Engineer: The target is a phosphoribosyltransferase domain-containing protein from Balneolaceae, possibly just one domain of it: MMILLDSKHMHRTIKRMSYQILEEAGDSSVCLVGINSRGFALAGILKESLDEVMPNPADIYQFREKSDETILFRNPPSESQILVIVDDVIFSGETMFNCFQKIPELFLYQKICVTVLADRGHRKFPILAGIVGLHVPTKLNEHVELLLDGNKPGQLVLIKR

The starting design is a 63-residue minibinder: DDDEDDAEVDAFKKEMLRELAKAKSRKEIKKVFKKFEKKAKKSGKKKTLKVVNMFKKIFGMVS

Computed backbone of the complex, before any changes:
């Protein structure tokens, strides 16, 4: 097991990513959708950073890939919002692609941004992540994992399998 | 901007994404986007064209 980002570097990286989201938003507010438990944990920390500096709190939701439940949006989508899809690690792009299929009315948002903490570079689906914490080109037997400390991001690690 | 129009745009999105999932090269991806862009322009619906443009950016097809 190798540490790619310790807690301090993780915090600085997520803070940088939040400023990149702020730049994409301009005058718009932000709607965050975190993929599964780890993407949702990352989205939570991004929301904390955004809420410190934006006039309106960011909305936050969870997409659960293996659930039949539909996301119940509290606010209707609008041109005054950007949609930010958040995941911890992108590999083949399949999970992100499935998310795009299942979120209705994407056209009502001003734009869609893809944000990931780690990009492994092995795309089956040629999705371009616009905001990337760390590029980590890995071998197929290597796994990148976001370790949680409770419900919050802790460390990013490389595991040889 | 009624509910029926929005459902048509979602169906268009899903169809386009299904074809993108089958594409095996950048050339094929460009052909899918050309096809759906042409359909969107013929329909005259701005939401449909917006969906095409959103995914062109996500797939790196816009400079």
């Amino acid at each position: 097991m190798m540490i790619l980002l310790d807690s301090k570097h993780m915090h600085r990286t997520i803070k940088r990513m939040s400023y990149q989201i702020l730049e994409e938003a301009g005058d718009s507010s932000v709607c965050l959708v975190g993929i599964n438990s780890r993407g949702f944990a990352l989205a939570g920390i991004l929301k904390e950073s955004l809420d410190e500096v934006m006039p309106n709190p960011a909305d936050i939701y969870q997409f659960r890939e293996k659930s039949d439940e539909t996301i119940l949006f509290r606010n209707p989508p609008s041109e005054s919002q950007i949609l930010v899809i958040v995941d911890d690690v992108i590999f083949s792009g399949e999970t992100m692609f499935n998310c795009f299929q299942k979120i209705p009315e994407l056209f009502l948002y001003q734009k869609i941004c893809v944000t990931v903490l780690a990009d492994r570079g092995h795309r089956k689906f040629p999705i371009l992540a616009g905001i990337v914490g760390l590029h980590v080109p890995t071998k197929l037997n290597e796994h990148v994992e976001l370790l949680l400390d409770g419900n919050k991001p802790g460390q990013l690690v490389l595991i040889k399998r | 901007d009624d509910d029926e129009d929005d459902a048509e745009v979602d169906a268009f999105k899903k169809e386009m994404l299904r074809e993108l999932a089958k594409a095996k090269s950048r050339k094929e991806i460009k052909k899918v986007f050309k096809k759906f862009e042409k359909k969107a322009k013929k329909s005259g619906k701005k939401k449909t064209l917006k969906v095409v443009n959103m995914f062109k950016k996500i797939f790196g097809m816009v400079s």

How does it sit?

Analyst: The structures and binding effects here all come from computation, not measurement. The binder lays its first and third helices across a largely hydrophobic target surface that includes Phe97, Phe100, Leu106, Phe107, Ile112, Pro126 and Ile127, with the acidic Glu79 and Glu105 nearby. Its second helix touches Pro126. Any residue I number above 63 is the target's.

Engineer: In the binder's first helix, Val9 rests against target Phe107. What does Val9→Glu do?

Analyst: The mutant is predicted to bind worse. Glu9 still touches Phe107, while binder Met54 loses contact with Lys111. A carboxylate is probably a poorer partner for that ring than a nonpolar valine.

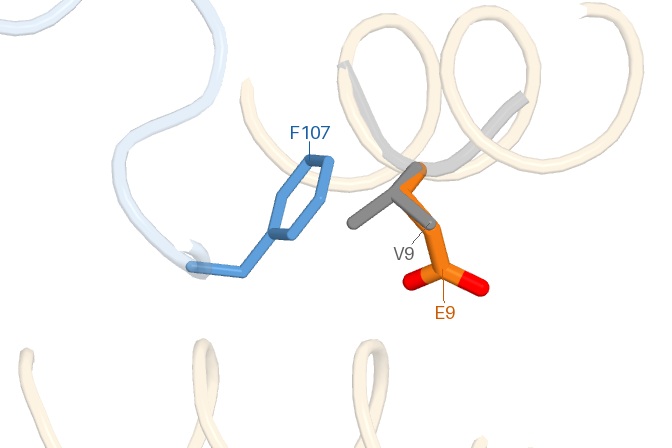
Val9→Glu beside target Phe107, with the old side chain gray, the new one orange and the target blue. Throughout, dashed lines are the polar contacts of just the one model drawn; only those that persist from model to model count as bonds in the text.

Engineer: And Leu17→Asn + Lys47→Ile + Lys50→Asp? Leu17 touches target Phe97, Phe100 and Gln101. Both third-helix lysines touch Phe107, and Lys50 also forms a salt bridge with Glu79 and hydrogen bonds to the backbone of Phe107 and Tyr109.

Analyst: It scores far below the start, and the model cannot place it reliably. Asparagine may be too polar for the aromatic patch, and aspartate may repel Glu79, but the effects cannot be separated.

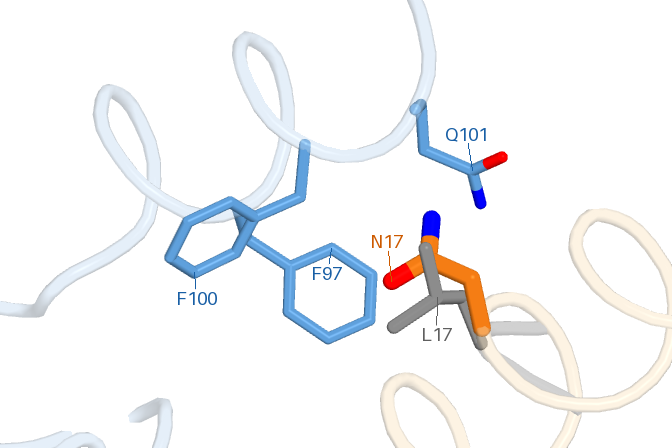
Leu17→Asn, overlaid on the earlier pose, with target Phe97, Phe100 and Gln101.

Engineer: What about Met54→Ala? This third-helix methionine lies against target Leu106, Phe107, Lys111 and Ile112.

Analyst: The modelled interface deteriorates sharply. Alanine only grazes Ile112, and binder Asp10 loses its hydrogen bond to the Glu105 backbone. The long, flexible side chain apparently fills a space that a methyl group cannot.

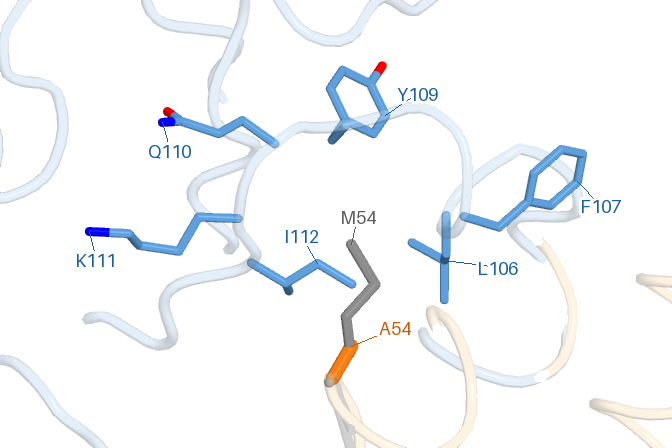
Met54→Ala among target Leu106, Phe107, Lys111 and Ile112.

Engineer: A turn further along, Ile58 contacts target Phe100, Ile112 and Ile127, and its backbone hydrogen-bonds to that of Leu128. How does Ile58→Asp fare?

Analyst: It is far less likely to bind, by the model, and no dependable pose emerges. The likely cost is burying a charge among hydrophobic side chains, which cannot replace the water it gives up.

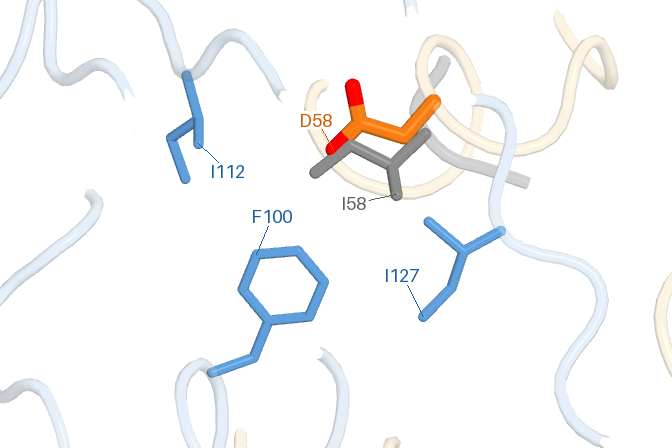
Ile58→Asp, overlaid on the earlier pose, with target Phe100, Ile112 and Ile127.

Engineer: Take Lys13→Leu + Val51→Thr + Phe59→Trp. Lys13 hydrogen-bonds to the target backbone at Phe100, Gln101 and Ile103, and touches Gln101 and Leu106. In the third helix, Val51 meets Phe107, and Phe59 meets Phe97, Pro126 and Ile127.

Analyst: The predicted effect is strongly negative. Thr51 and Trp59 keep the same partners, but Leu13 retains only Leu106. Other contacts shift: binder Lys14 now bonds to the Ile103 backbone, for instance, while Met54 leaves Leu106. Losing the Lys13 hydrogen bonds is a plausible cause, though that replacement is not isolated.

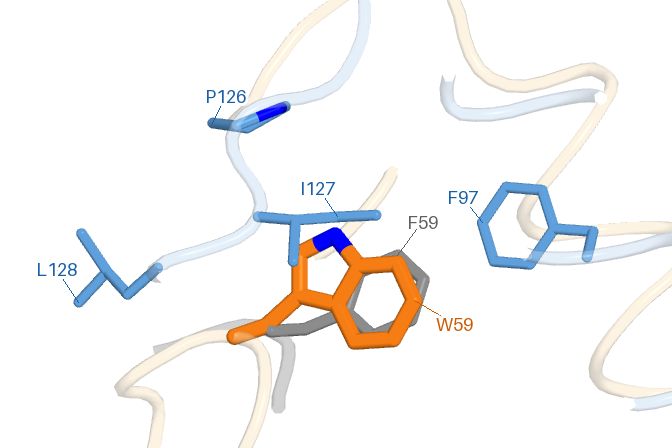
Phe59→Trp beside target Phe97, Pro126, Ile127 and Leu128.

Engineer: Early in the first helix, Asp6 touches target Phe107 and sits near the like-charged Glu105. What happens with Asp6→His?

Analyst: It is predicted to bind better and becomes the best design so far. His6 hydrogen-bonds to Glu105 and lies against it, Phe107 and Leu108. It probably trades charge repulsion for a polar bond, with the ring adding packing surface.

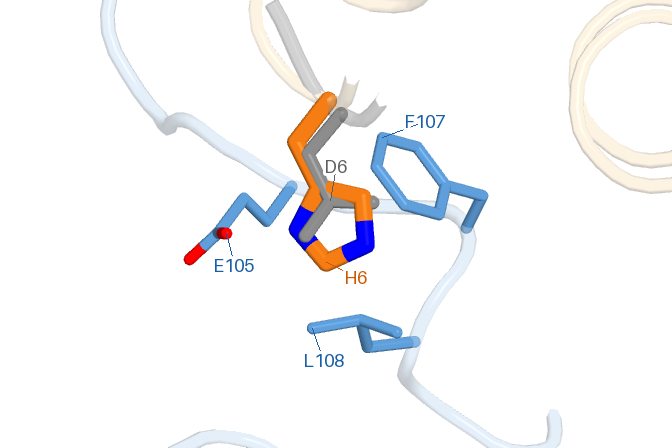
Asp6→His with target Glu105, Phe107 and Leu108.

Engineer: With His6 kept, what does Ile29→Phe do? That second-helix isoleucine touches target Pro126.

Analyst: It scores about level with the best design so far and is not kept. Phe29 also meets Pro126, while His6 loses its packing against Glu105. The larger side chain seems to add little by itself.

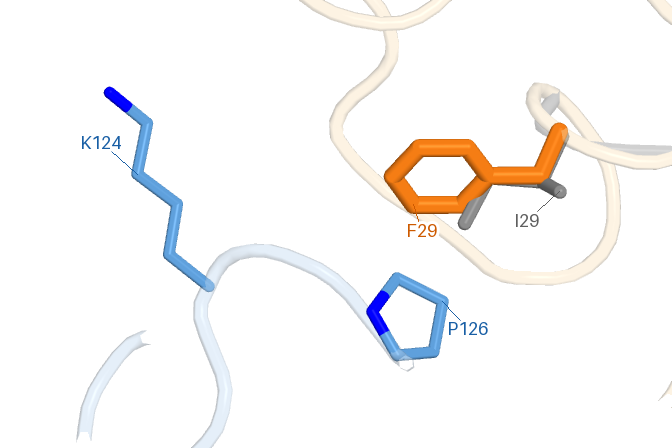
Ile29→Phe near target Lys124 and Pro126.

Engineer: And Lys14→Leu + Ile29→Phe + Lys47→Tyr? Lys14, in the first helix, only brushes target Gln101, while Ile29 meets Pro126 and Lys47 meets Phe107.

Analyst: The modelled interface improves, and all three are carried forward. Leu14 settles against Gln101, Phe29 stays on Pro126, and Tyr47 covers Leu108 as well as Phe107. Binder Lys13 loses its contacts with Gln101. Since Phe29 alone changes little, the added packing at 14 or 47 may be responsible, but neither can be credited individually.

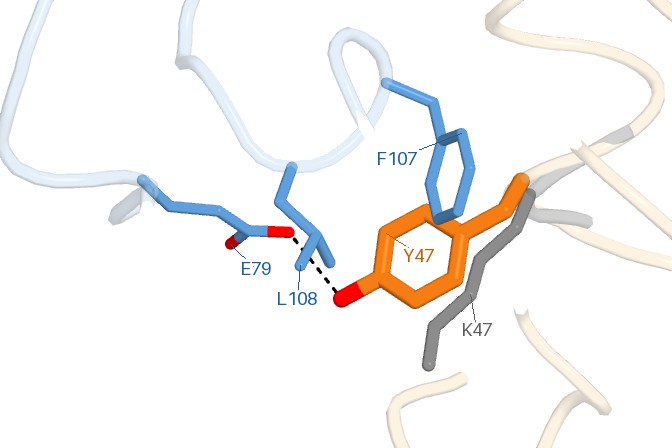
Lys47→Tyr with target Glu79, Phe107 and Leu108.

Engineer: Ser25 sits in a binder loop, with no lasting target contact. What about Ser25→Thr?

Analyst: The predicted effect is neutral, so serine stays. Threonine does not engage the target either, which presumably leaves its extra methyl group with little to do.

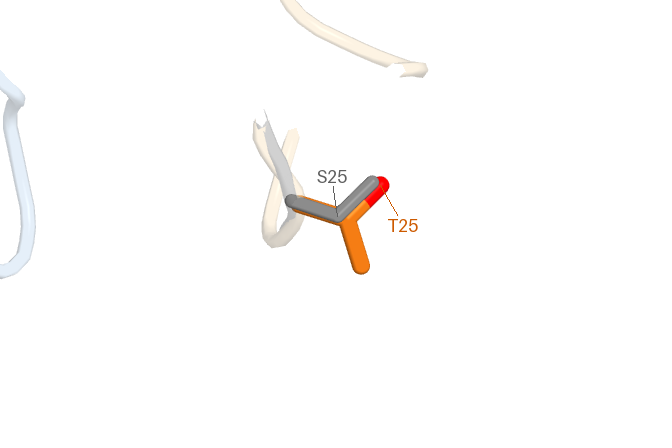
Ser25→Thr, with no target residue close enough to show.

Engineer: Phe55, in the third helix, presses against target Phe100 and Leu106. How does Phe55→Val do?

Analyst: It scores below the best design so far. Valine makes no consistent contact with the target, and is probably too short to reach the hydrophobic surface that the ring covers.

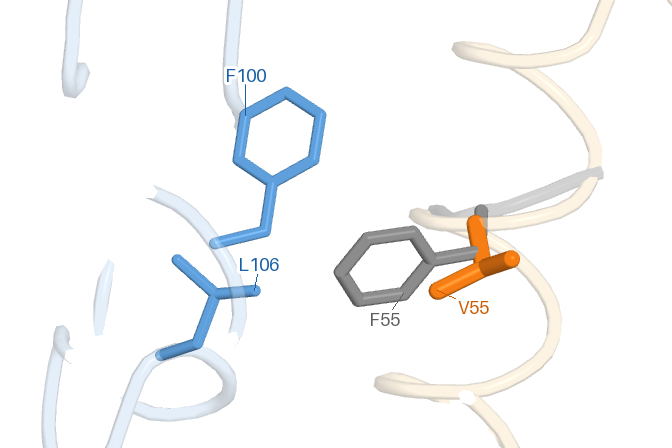
Phe55→Val opposite target Phe100 and Leu106.

Engineer: What about Asp1→Asn + Val62→Asp + Ser63→Asn? These lie at the binder's ends, and none holds a contact with the target.

Analyst: The mutant is predicted to bind about equally well and is not kept. The new residues also stay unengaged, which may explain why the charge changes matter so little.

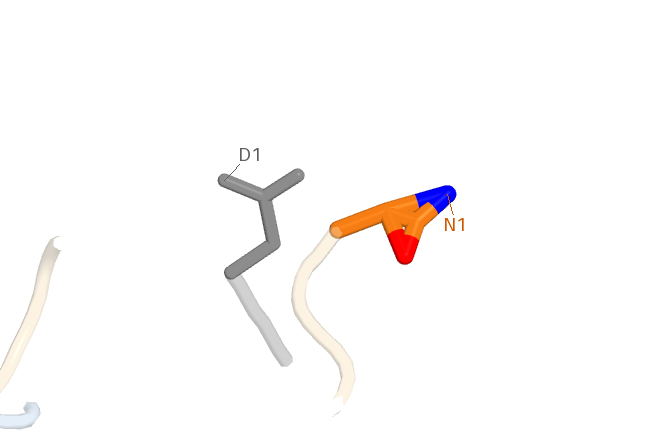
Asp1→Asn, with the old binder overlaid on the new pose and no target residue close enough to show.

Engineer: Consider Val9→Leu + Leu17→Tyr + Lys50→Tyr. Val9 meets target Phe107, Leu17 meets Phe97, Phe100 and Gln101, and Lys50 links to Glu79, Phe107 and Tyr109.

Analyst: By the model, it is far less likely to bind, and its placement is uncertain. Tyrosine cannot keep the salt bridge at 50, and its hydroxyl may fit poorly at 17. Without a trustworthy structure or separate replacements, both remain guesses.

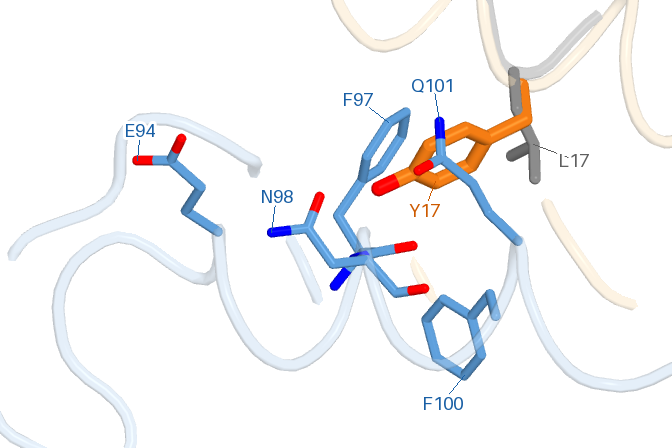
Leu17→Tyr, overlaid on the earlier pose, with target Glu94, Phe97, Asn98, Phe100 and Gln101.

Engineer: Binder Lys13 now bonds to the backbone of target Phe100 and Ile103 and touches Leu106. What does Lys13→Arg do?

Analyst: It scores about the same, and lysine stays. Arginine reproduces those contacts, suggesting that either long, positive side chain can donate hydrogen bonds to these backbone carbonyls.

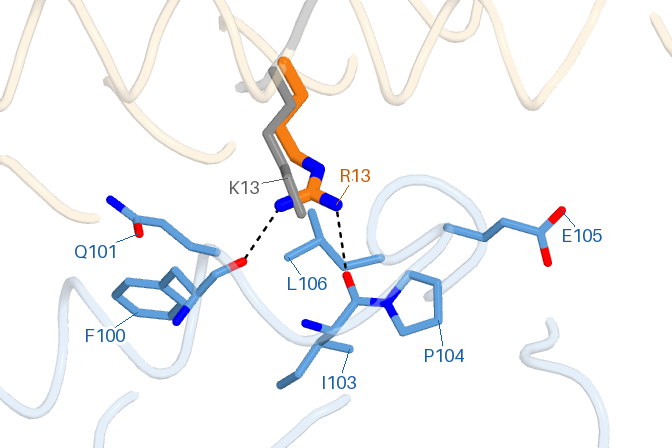
Lys13→Arg beside target Phe100, Gln101, Ile103 and Leu106.

Engineer: And Phe55→Tyr, where the binder's ring lies against target Phe100 and Leu106?

Analyst: The predicted effect is negative. Tyr55 keeps both partners, so the contacts do not explain it. Burying a hydroxyl in nonpolar surroundings is one possible cost.

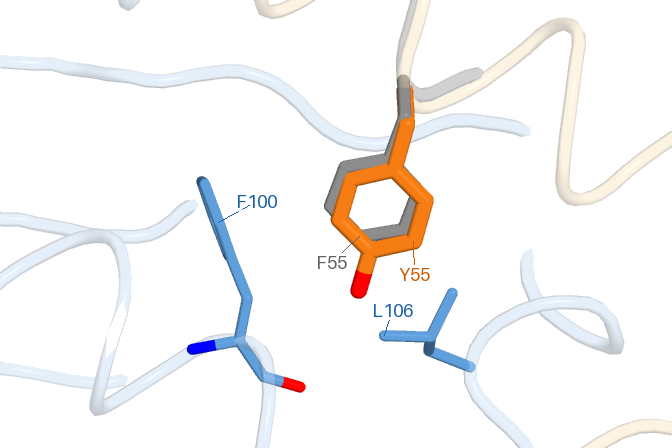
Phe55→Tyr opposite target Phe100 and Leu106.

Engineer: How about Leu17→Asp + Leu20→Phe + Gly60→Ala? Leu17 touches target Phe97, Phe100 and Gln101, its helix neighbor Leu20 touches Phe97, and Gly60, just past the third helix, skims Pro126 and Leu128.

Analyst: It is predicted to bind far worse, with no convincing bound arrangement. I suspect the charge placed against the aromatic patch at 17, although the other replacements may contribute.

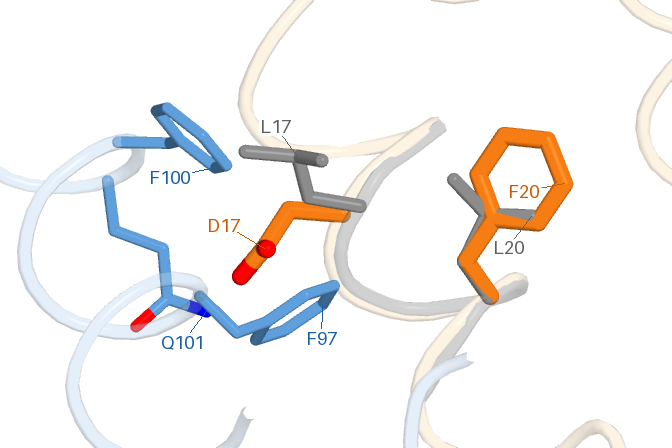
Leu17→Asp + Leu20→Phe, overlaid on the earlier pose, with target Phe97, Phe100 and Gln101.

Engineer: Take Val9→Lys + Asp10→Leu + Tyr47→Ile. Val9 meets target Phe107, Asp10 touches Pro104 and bonds to the Glu105 backbone, and Tyr47 covers Phe107 and Leu108.

Analyst: It scores far below the best design so far, and its pose is too uncertain to read. Leucine's side chain cannot make aspartate's hydrogen bond, and the other replacements may disturb the packing around Phe107. The blame cannot be divided.

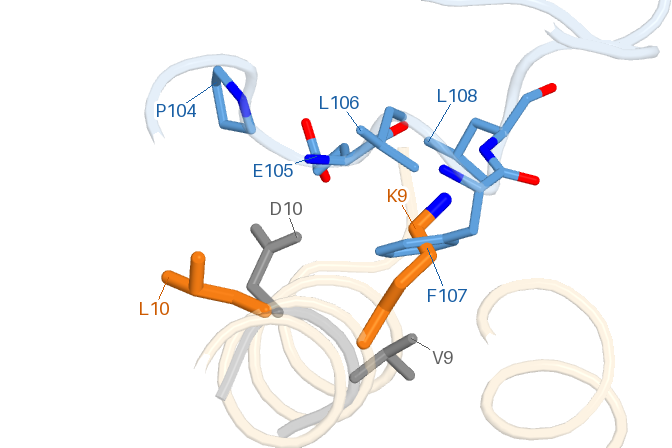
Val9→Lys + Asp10→Leu, overlaid on the earlier pose, with target Pro104 through Leu108.

Engineer: What about Ile58→Leu? The isoleucine touches target Phe100, Ile112 and Ile127, with a backbone bond to Leu128.

Analyst: It is about as likely to bind, by the model, and isoleucine stays. Leucine loses Ile127 but keeps the rest. Set beside the aspartate mutant, this suggests that hydrophobic character matters more here than exact branching.

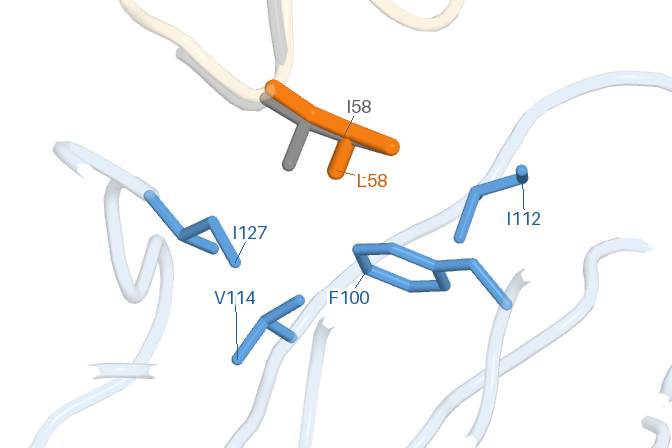
Ile58→Leu among target Phe100, Ile112, Val114 and Ile127.

Engineer: And Leu17→Phe, where the leucine faces target Phe97, Phe100 and Gln101?

Analyst: The predicted effect is positive, making this the best design so far. Phe17 has the same partners. Elsewhere, binder Lys13 regains its bond to the Gln101 backbone but leaves Leu106, and Met61 reaches Pro126. A larger nonpolar ring probably fills the aromatic patch more fully. The tyrosine tried here adds a hydroxyl and comes with other replacements, so it does not contradict that reading.

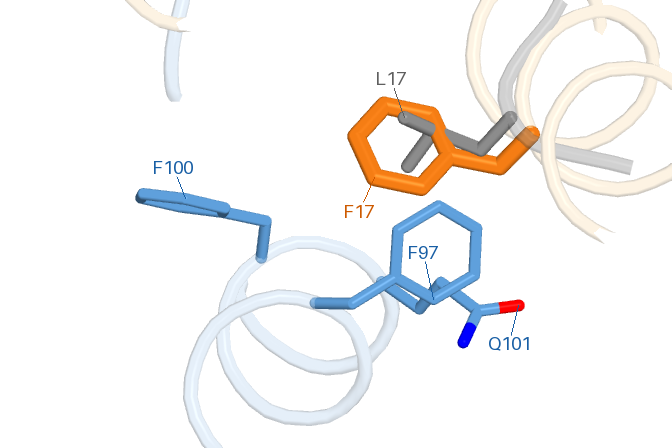
Leu17→Phe with target Phe97, Phe100 and Gln101.

Engineer: With Phe17 kept, what does Gly60→Arg do? The glycine makes only glancing contact with target Pro126 and Leu128.

Analyst: It scores about level, so glycine stays. Arg60 rests against Leu128, binder Phe55 gains Ile112 and Phe59 gains Phe125, while Met61 loses Pro126. Added contacts evidently need not improve predicted binding.

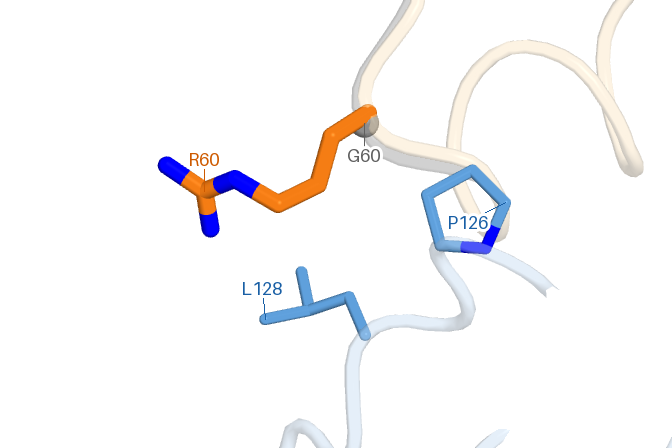
Gly60→Arg beside target Pro126 and Leu128.

Engineer: Which design is best overall?

Analyst: The one carrying Asp6→His + Lys14→Leu + Leu17→Phe + Ile29→Phe + Lys47→Tyr. It is predicted to bind far better than the start, and its interface is modelled with confidence. Its sequence is: DDDEDHAEVDAFKLEMFRELAKAKSRKEFKKVFKKFEKKAKKSGKKYTLKVVNMFKKIFGMVS

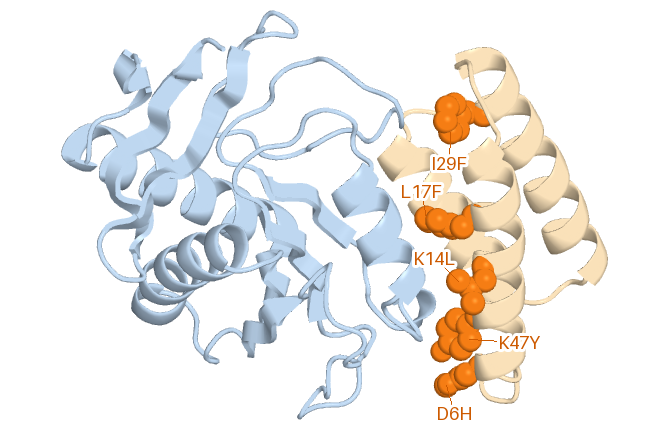
The final complex, with the target pale blue, the binder pale orange and side chains that differ from the start as orange spheres.

Engineer: So what does this target want from a binder?

Analyst: The predictions favor a well-filled hydrophobic center: Phe17 against target Phe97 and Phe100, a long Met54 against Leu106 and Ile112, Phe55 against Phe100 and Leu106, and isoleucine or leucine at 58. Binder Phe59 extends that surface toward Pro126, while Val9, Tyr47 and Val51 surround target Phe107, though of these only Val9 is replaced alone.

Around that center, they favor histidine over aspartate at 6, next to target Glu105, and accept lysine or arginine at 13 as a donor to the target backbone. The polar links from binder Asp10 and Lys50 look worth keeping, on the weaker evidence of combined replacements.

They disfavor negative charge at 9, 58 and probably 17, smaller side chains at 54 or 55, and a hydroxyl at 55. The replacements tried in the binder's loops and ends make little predicted difference.